The target was the flagellar protein FliJ from Leeia, or possibly one domain of it: MAEFPFLRLLELAREQREEAARGLQASQARVQAAEQQLAMLQQYRQDYQQRLGGQQQQGMAVTQWRDYLLFLGKLDTAIAQQQQECERCEQLRDAAREQWLEREQKVQAFEALQQRHDQTELRKEARREQKQTDEFASRKGSVSRH

The starting design was a minibinder of 76 residues: MRRSSSSSSRRRIAFLFDMVPFFLSLASRFRSAARSYASSGSSSRSVARAYLELYVAARDEARRFLDELVEELDDA

Here is the predicted structure of the unmutated complex.
């Protein structure tokens, strides 16, 4: 059976697909980490507000309330920046997915060519075997005539 | 003339005991986030700076509540 002429190109395409797959997996991990950080910040904001509300009933100095509100402001700034970070990570993940799709399509194209090559070689072998069988049967039939 | 009750002082002390570790835990997590984003490249530096500012603020709050706790314990 003759060797598939594009075997090295198929191997390269598969290697490039694997590299793109690892890149996509890494980008998805970064999305998940960024989302977890956002959820943590939002939980801390809620916890802080609940603690602030309990202390409010005991009567706090004006400067203590100002300091609490300033910290909430810093926390809200960080939440907004973490939201932008999540969007950035999602955009990078989407780009990595498109790159992986391009590599997958290239692998599928070479695999289709390999399948056609293998079928062609199987037909050549079947024709060769049938020709040998027909020559044997014809030789036997000619001898058997009588 | 208003008396401070020992129940009011106990509630204040319990609050301060809760706030110090709350802010220390936040500071630790903010420092870790700042370090992670600082090592991730130039596009993450603004995120790293925001977490560093939160780290400093949380540490300052923890110190402030600790000072208040010591004052309440000295007055109790």
């Amino acid at each position: 059976m003759a060797e598939f002429p594009f075997l090295r190109l198929l191997e390269l395409a598969r290697e490039q697909r694997e590299e793109a797959a690892r890149g996509l997996q890494a980008s998805q991990a970064r999305v998940q980490a960024a989302e977890q950080q956002l959820a943590m910040l939002q939980q801390y904001r809620q916890d802080y507000q609940q603690r602030l509300g309990g202390q409010q009933q005991q009567g706090m100095a004006v400067t203590q309330w100002r300091d609490y509100l300033l910290f909430l402001g810093k926390l809200d700034t960080a939440i907004a920046q973490q939201q932008q970070e999540c969007e950035r990570c999602e955009q990078l993940r989407d780009a990595a997915r498109e790159q992986w799709l391009e590599r997958e399509q290239k692998v599928q194209a070479f695999e289709a060519l390999q399948q056609r090559h293998d079928q062609t070689e199987l037909r050549k072998e079947a024709r060769r075997e049938q020709k040998q069988t027909d020559e044997f049967a014809s030789r036997k039939g000619s001898v058997s005539r009588h | 003339m208003r008396r401070s009750s020992s129940s009011s002082s106990r509630r204040r002390i319990a609050f301060l005991f809760d706030m110090v570790p709350f802010f220390l835990s936040l500071a630790s997590r903010f420092r870790s986030a700042a370090r992670s984003y600082a090592s991730s490249g130039s596009s993450s530096r603004s995120v790293a700076r925001a977490y560093l500012e939160l780290y400093v603020a949380a540490r300052d709050e923890a110190r402030r509540f600790l000072d208040e706790l010591v004052e309440e314990l000295d007055d109790a």

The site lay mostly along helices of FliJ. Its hydrophobic residues included Leu41, Tyr44, Tyr48, Phe71 and Leu75, accompanied by polar and charged ones such as Arg51, Asp67, Lys74, Gln81 and Gln82. Two binder helices lay against this surface, the first presenting Phe22, Phe23, Leu26 and Phe30, and the second Tyr51, Leu54 and Ala57. All the structures were computed, and every effect on binding comes from a calculation on the interface, not from an experiment.

We begin with V20T, on the binder's first helix, where Val20 had no steady contact with FliJ. The design was predicted to bind about as tightly as the start, which remained the running best. Threonine made no steady contact either. It is close to valine in size and shape, and its hydroxyl apparently mattered little away from the interface.

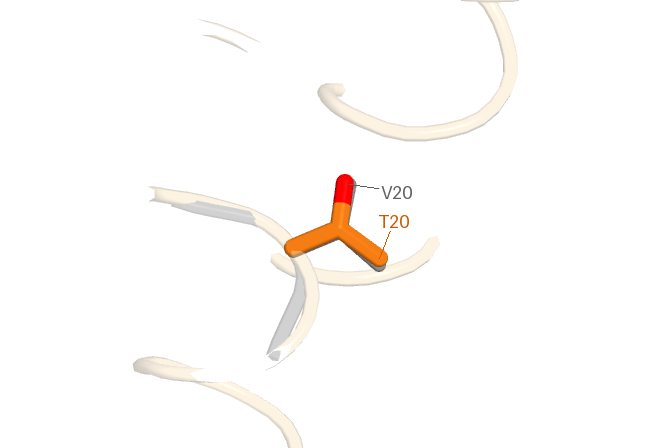
V20T is shown with no target residue near enough to draw; in the close-ups, the old side chain is gray, the new one orange and target residues blue. In every panel, a dashed line is a polar contact in that particular model; the text follows the consensus of the predictions, so the two can differ.

Next door, M19W replaced a methionine that rested against the target's Arg51. The modelled interaction got weaker, and methionine stayed. Tryptophan reached the target's Tyr48 as well as Arg51. Elsewhere, the binder's Asp18 backbone hydrogen-bonded to Arg51, while its Ser46 and Ala50 met the target's Gln81. These added contacts do not explain the loss, though a rigid double ring may fit here less comfortably than a flexible chain.

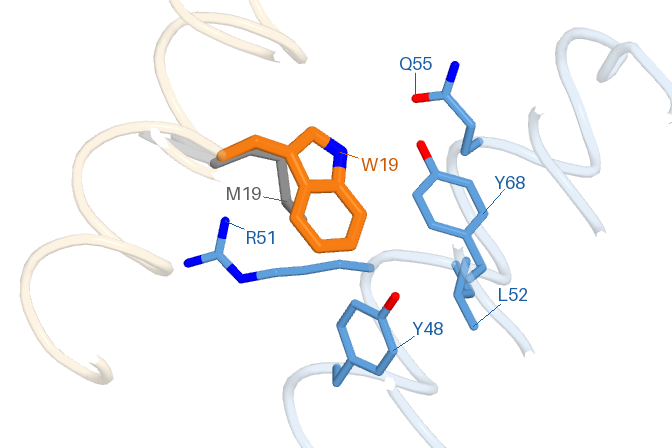
M19W is shown with target residues including Tyr48, Arg51 and Leu52.

A33D/R64N changed both binder helices. Ala33 had only grazed the target's Gln37, while Arg64 formed a salt bridge with the target's Asp67. This design was predicted to bind far more weakly and was set aside. It had no reliable placement on FliJ, so no new contacts could be read. Aspartate and asparagine are both poorer helix formers than the residues they replaced, which may have contributed, but their effects could not be separated.

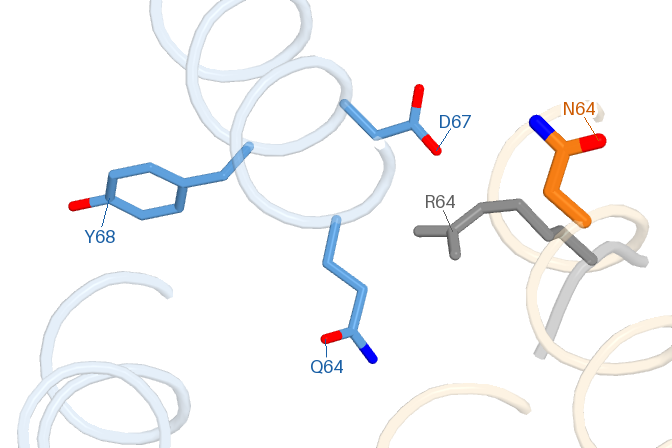
R64N is shown with the target's Gln64, Asp67 and Tyr68.

F22M altered a binder phenylalanine that lay against Asp47, Tyr48 and Arg51 of FliJ. Predicted binding was weaker, so the ring was retained. Methionine kept only the contact with Arg51, and the binder's Leu26 also lost touch with the target's Phe71. The broad aromatic face probably filled this patch and steadied neighbouring packing in a way that a narrow chain could not.

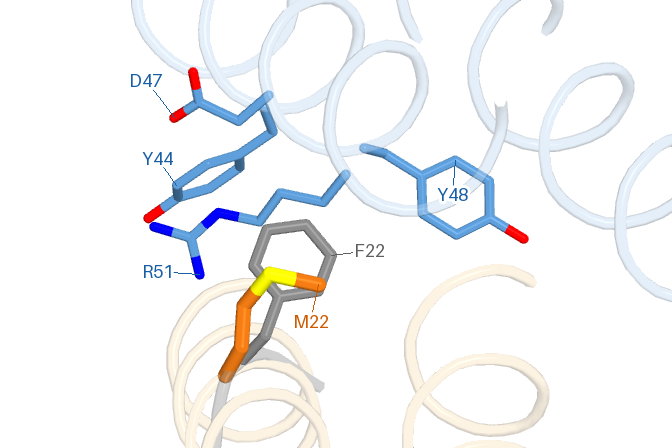
F22M is shown with the target's Tyr44, Asp47, Tyr48 and Arg51.

On the binder's second helix, A57V enlarged an alanine that sat against the target's Phe71 and Lys74. The modelled interaction weakened, and the start remained the running best. Valine touched the same residues, but the binder's Ala58 came away from Phe71. The likely reading is that the helices approach closely here, leaving little room for a branched side chain.

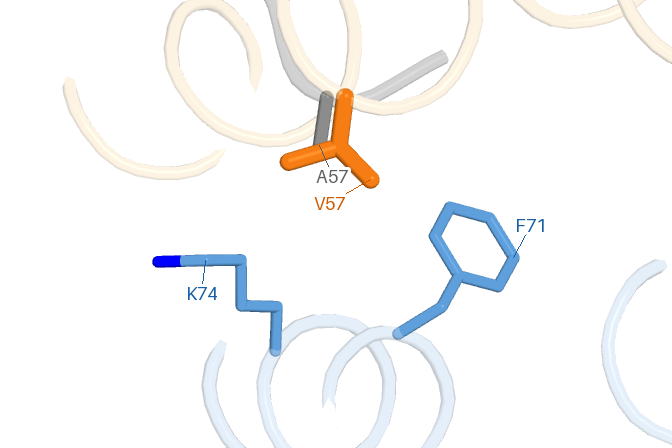
A57V is shown with the target's Phe71 and Lys74.

A57S put a hydroxyl on that same alanine, between Phe71 and Lys74 of FliJ. Predicted binding was essentially unchanged, and the change was not adopted. Serine kept the Phe71 contact and hydrogen-bonded to Lys74. Meanwhile the binder's Phe30 lost the target's Tyr44, and its Leu54 lost Phe71 and Leu75. The hydrogen bond may have offset that packing. Together, the two substitutions suggested that small size mattered more here than polarity.

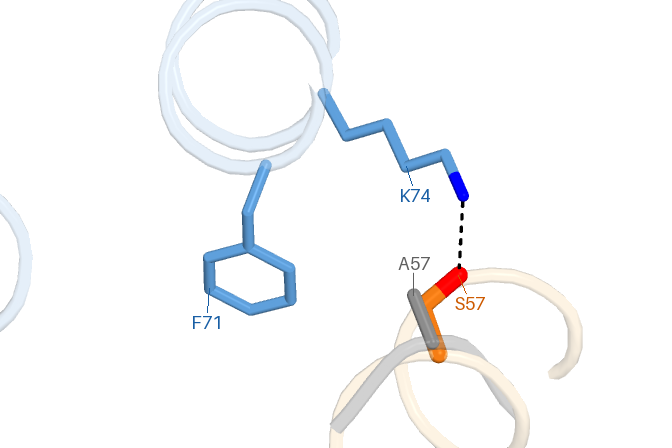
A57S is shown with the target's Phe71 and Lys74.

F17K replaced a phenylalanine on the binder's first helix that made no steady contact with the target. The design was predicted to bind more tightly and became the running best. Lysine had no steady contact either, but its neighbour Asp18 gained a salt bridge with the target's Arg51. The binder's Ser46 now hydrogen-bonded to the target's Gln81 and Val47 leaned on it, while Arg29 left the target's Met40. The benefit was presumably indirect: lysine suits an exposed helix surface better than a greasy ring does, and the binder may have settled differently.

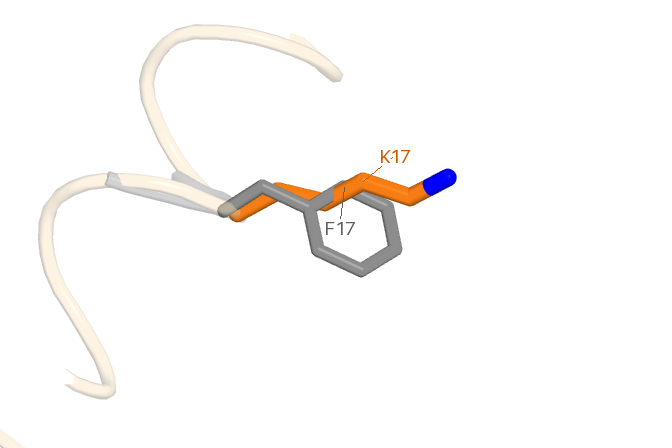
F17K is shown, with no target residue close enough to be drawn.

With Lys17 in place came F15M/A33V. In the running best, the binder's Phe15 touched the target's Leu52 and Gln55, and Ala33 just brushed Gln37. The modelled interaction stayed about as strong, and neither change was kept. Met15 scarcely reached Gln55, whereas Val33 made firmer contact with Gln37. The binder's Arg29 regained the target's Met40 but gave up its hydrogen bond to Tyr44. Gains and losses may have cancelled, or neither change may have mattered much.

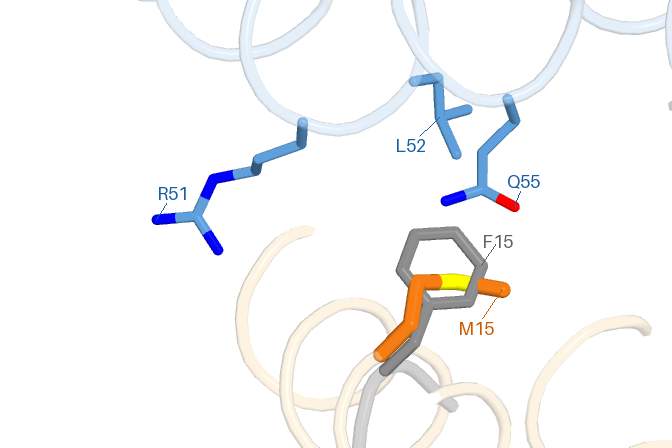
F15M is shown with the target's Arg51, Leu52 and Gln55.

S46G removed the binder side chain at a position that hydrogen-bonded to the target's Gln81. Predicted binding hardly moved, so serine stayed. Glycine only skimmed Gln81, and the binder's Arg64 lost its packing against the target's Asp67. The hydrogen bond was apparently worth little, as often happens where water can supply the same interaction.

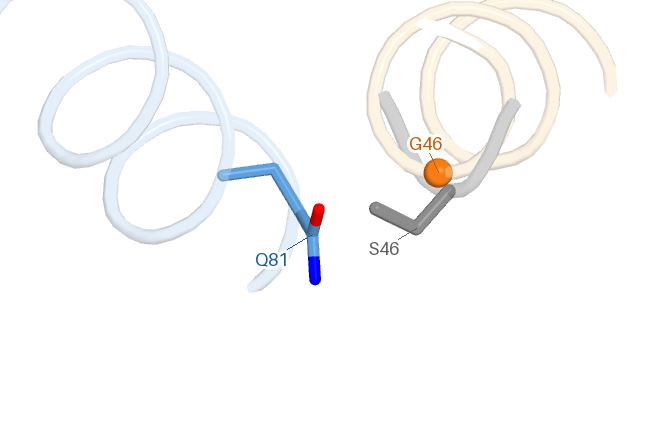
S46G is shown with the target's Gln81.

F15L returned to the binder ring beside Leu52 and Gln55 of FliJ, this time as a single change. It made no real difference to the modelled interaction and was not carried forward. Leucine preserved both contacts. Position 15 seemed to need no aromatic ring, with a medium-sized hydrophobic side chain serving about as well.

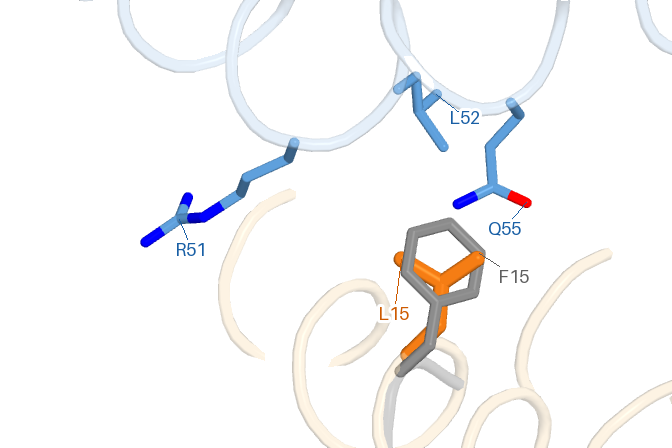
F15L is shown with the target's Arg51, Leu52 and Gln55.

S46R put a long, charged side chain in place of the binder serine bonded to the target's Gln81. This design was predicted to bind about as well as the running best, which stood. Arginine made only glancing contact with Gln81 and no hydrogen bond. Since glycine and arginine were both tolerated, this position probably had room to spare and carried little of the interface.

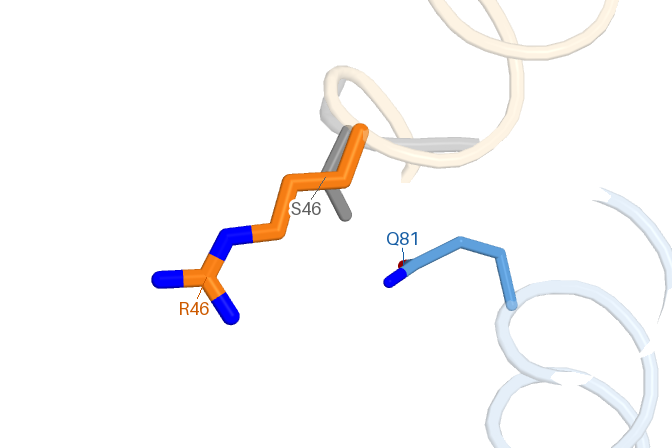
S46R is shown with the target's Gln81.

A58S/R64K made two changes on the binder's second helix. Ala58 had rested on the target's Phe71, and Arg64 both lay against Asp67 and formed a salt bridge with it. The modelled interaction got stronger, and the pair joined Lys17 in the running best. Lys64 maintained the salt bridge, while Ser58 was barely in reach of Phe71. The binder's Phe15 lost the target's Leu52, and its Ala50 lost Gln81. With contacts mostly lost, the gain had no evident explanation, and neither change could be credited alone.

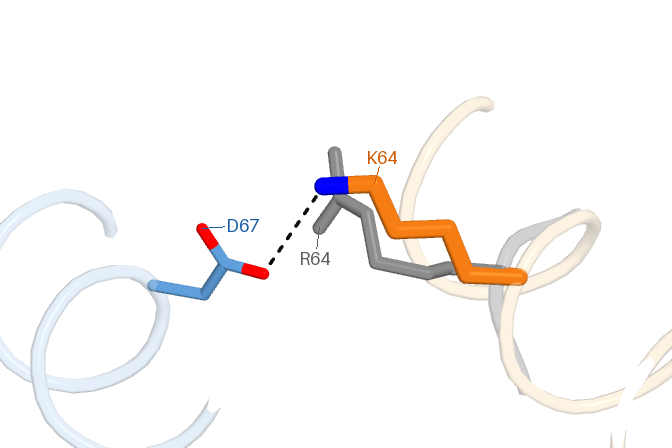
R64K is shown with the target's Asp67.

From there, E61L replaced a binder glutamate whose negative charge sat near that of the target's Asp67. Predicted binding remained about level, and glutamate was kept. Leucine removed the like-charge pairing and settled against the target's Phe71. The binder's Asp18 also packed against Arg51 of FliJ, and its Glu53 formed a salt bridge with Lys74. These favorable-looking contacts did not account for the flat result, although the original repulsion may have been mild, with the binder's Lys64 nearby.

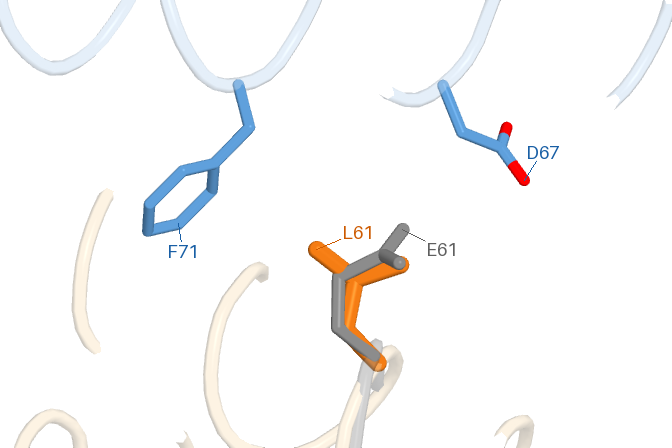
E61L is shown with the target's Asp67 and Phe71.

S32A/V47I paired two conservative changes in the binder. Ser32 had no steady target contact, and Val47 leaned on the target's Gln81. The modelled interaction was neither clearly stronger nor weaker, and the running best stood. Ala32 stayed out of contact, while Ile47 extended to the target's Gln82 as well as Gln81. A little more hydrocarbon against these polar residues apparently offered little.

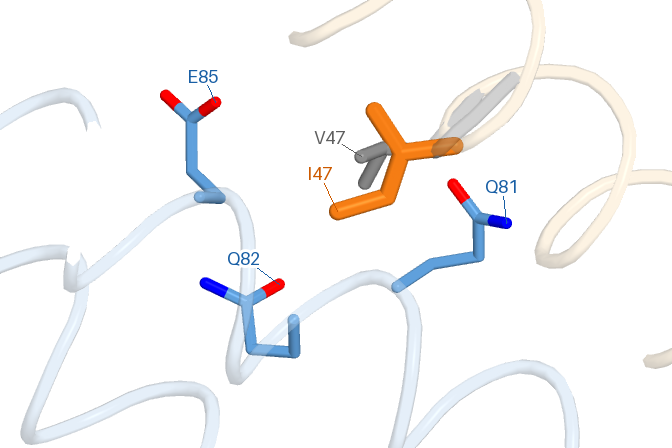
V47I is shown with the target's Gln81, Gln82 and Glu85.

V47N/S58M changed the binder valine against the target's Gln81 and the serine at the fringe of Phe71. The design was predicted to bind much more weakly and was dropped. No dependable arrangement of the complex emerged, leaving no contacts to interpret. Asparagine may have disturbed packing near the start of the helix, or methionine may have crowded a spot that had accommodated alanine and serine. Either or both could have been responsible.

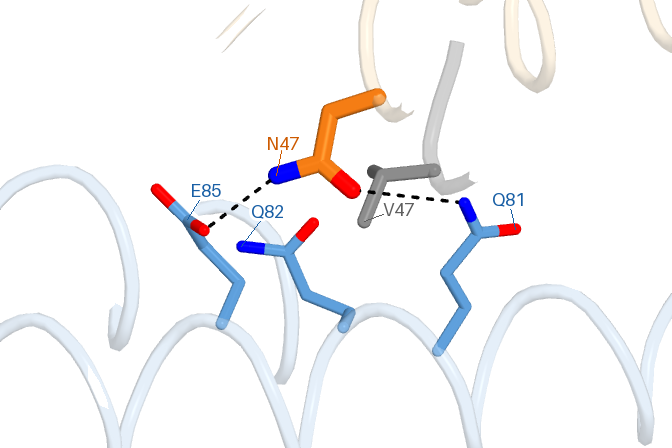
V47N is shown with the target's Gln81, Gln82 and Glu85.

K64H exchanged the binder lysine that formed the salt bridge with the target's Asp67. Predicted binding was much the same, and lysine stayed. Histidine made no steady contact, and the binder's Met19 lost the target's Tyr48. The salt bridge therefore seemed dispensable in this background, which makes its loss alone an unlikely explanation for the earlier A33D/R64N result.

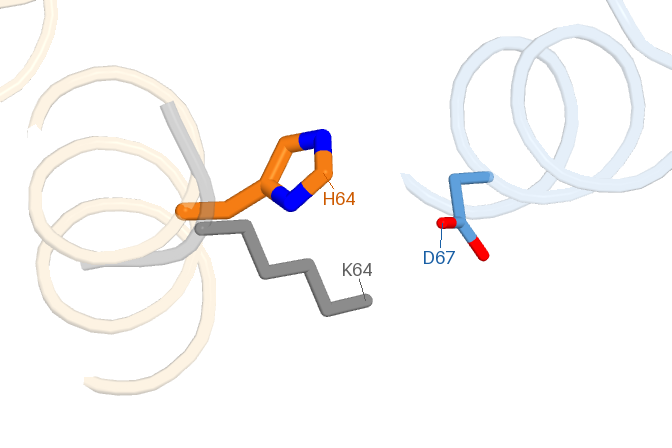
K64H is shown with the target's Asp67.

The best design overall carried F17K/A58S/R64K. It was predicted to bind far more tightly than the start, with a confidently modelled interface, and its sequence was: MRRSSSSSSRRRIAFLKDMVPFFLSLASRFRSAARSYASSGSSSRSVARAYLELYVASRDEARKFLDELVEELDDA

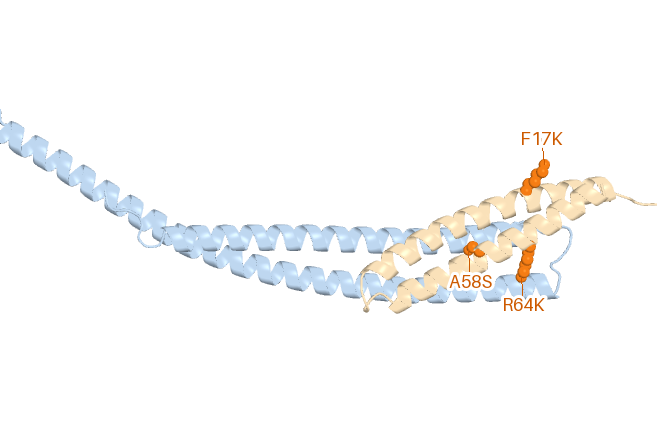
The whole final complex is shown with the target in pale blue, the binder in pale orange and the side chains that differ from the start as orange spheres.

So what does FliJ want from a binder? The predictions favor a hydrophobic face over the target's Leu41, Tyr44, Tyr48, Phe71 and Leu75. The binder supplied it with Phe22, Phe23, Leu26, Phe30, Tyr51 and Leu54, although only Phe22 was tested. They favor an aromatic ring at binder position 22, methionine over tryptophan at 19, and a small residue at 57, against the target's Phe71 and Lys74.

Around that core, the best model had the binder's Asp18 paired with the target's Arg51, Arg29 hydrogen-bonded to Tyr44, and Tyr37 and Tyr51 to Gln82, none of them tested directly. The predictions favor lysine over phenylalanine at the non-contacting binder position 17, and Ser58 with Lys64 as a pair. They leave latitude at 15, 20, 46 and 61, and accept valine or isoleucine at 47. They argue against thinning the ring at 22, adding bulk at 19 or 57, and the combinations A33D/R64N and V47N/S58M. Extra contacts alone were a poor guide to tighter predicted binding.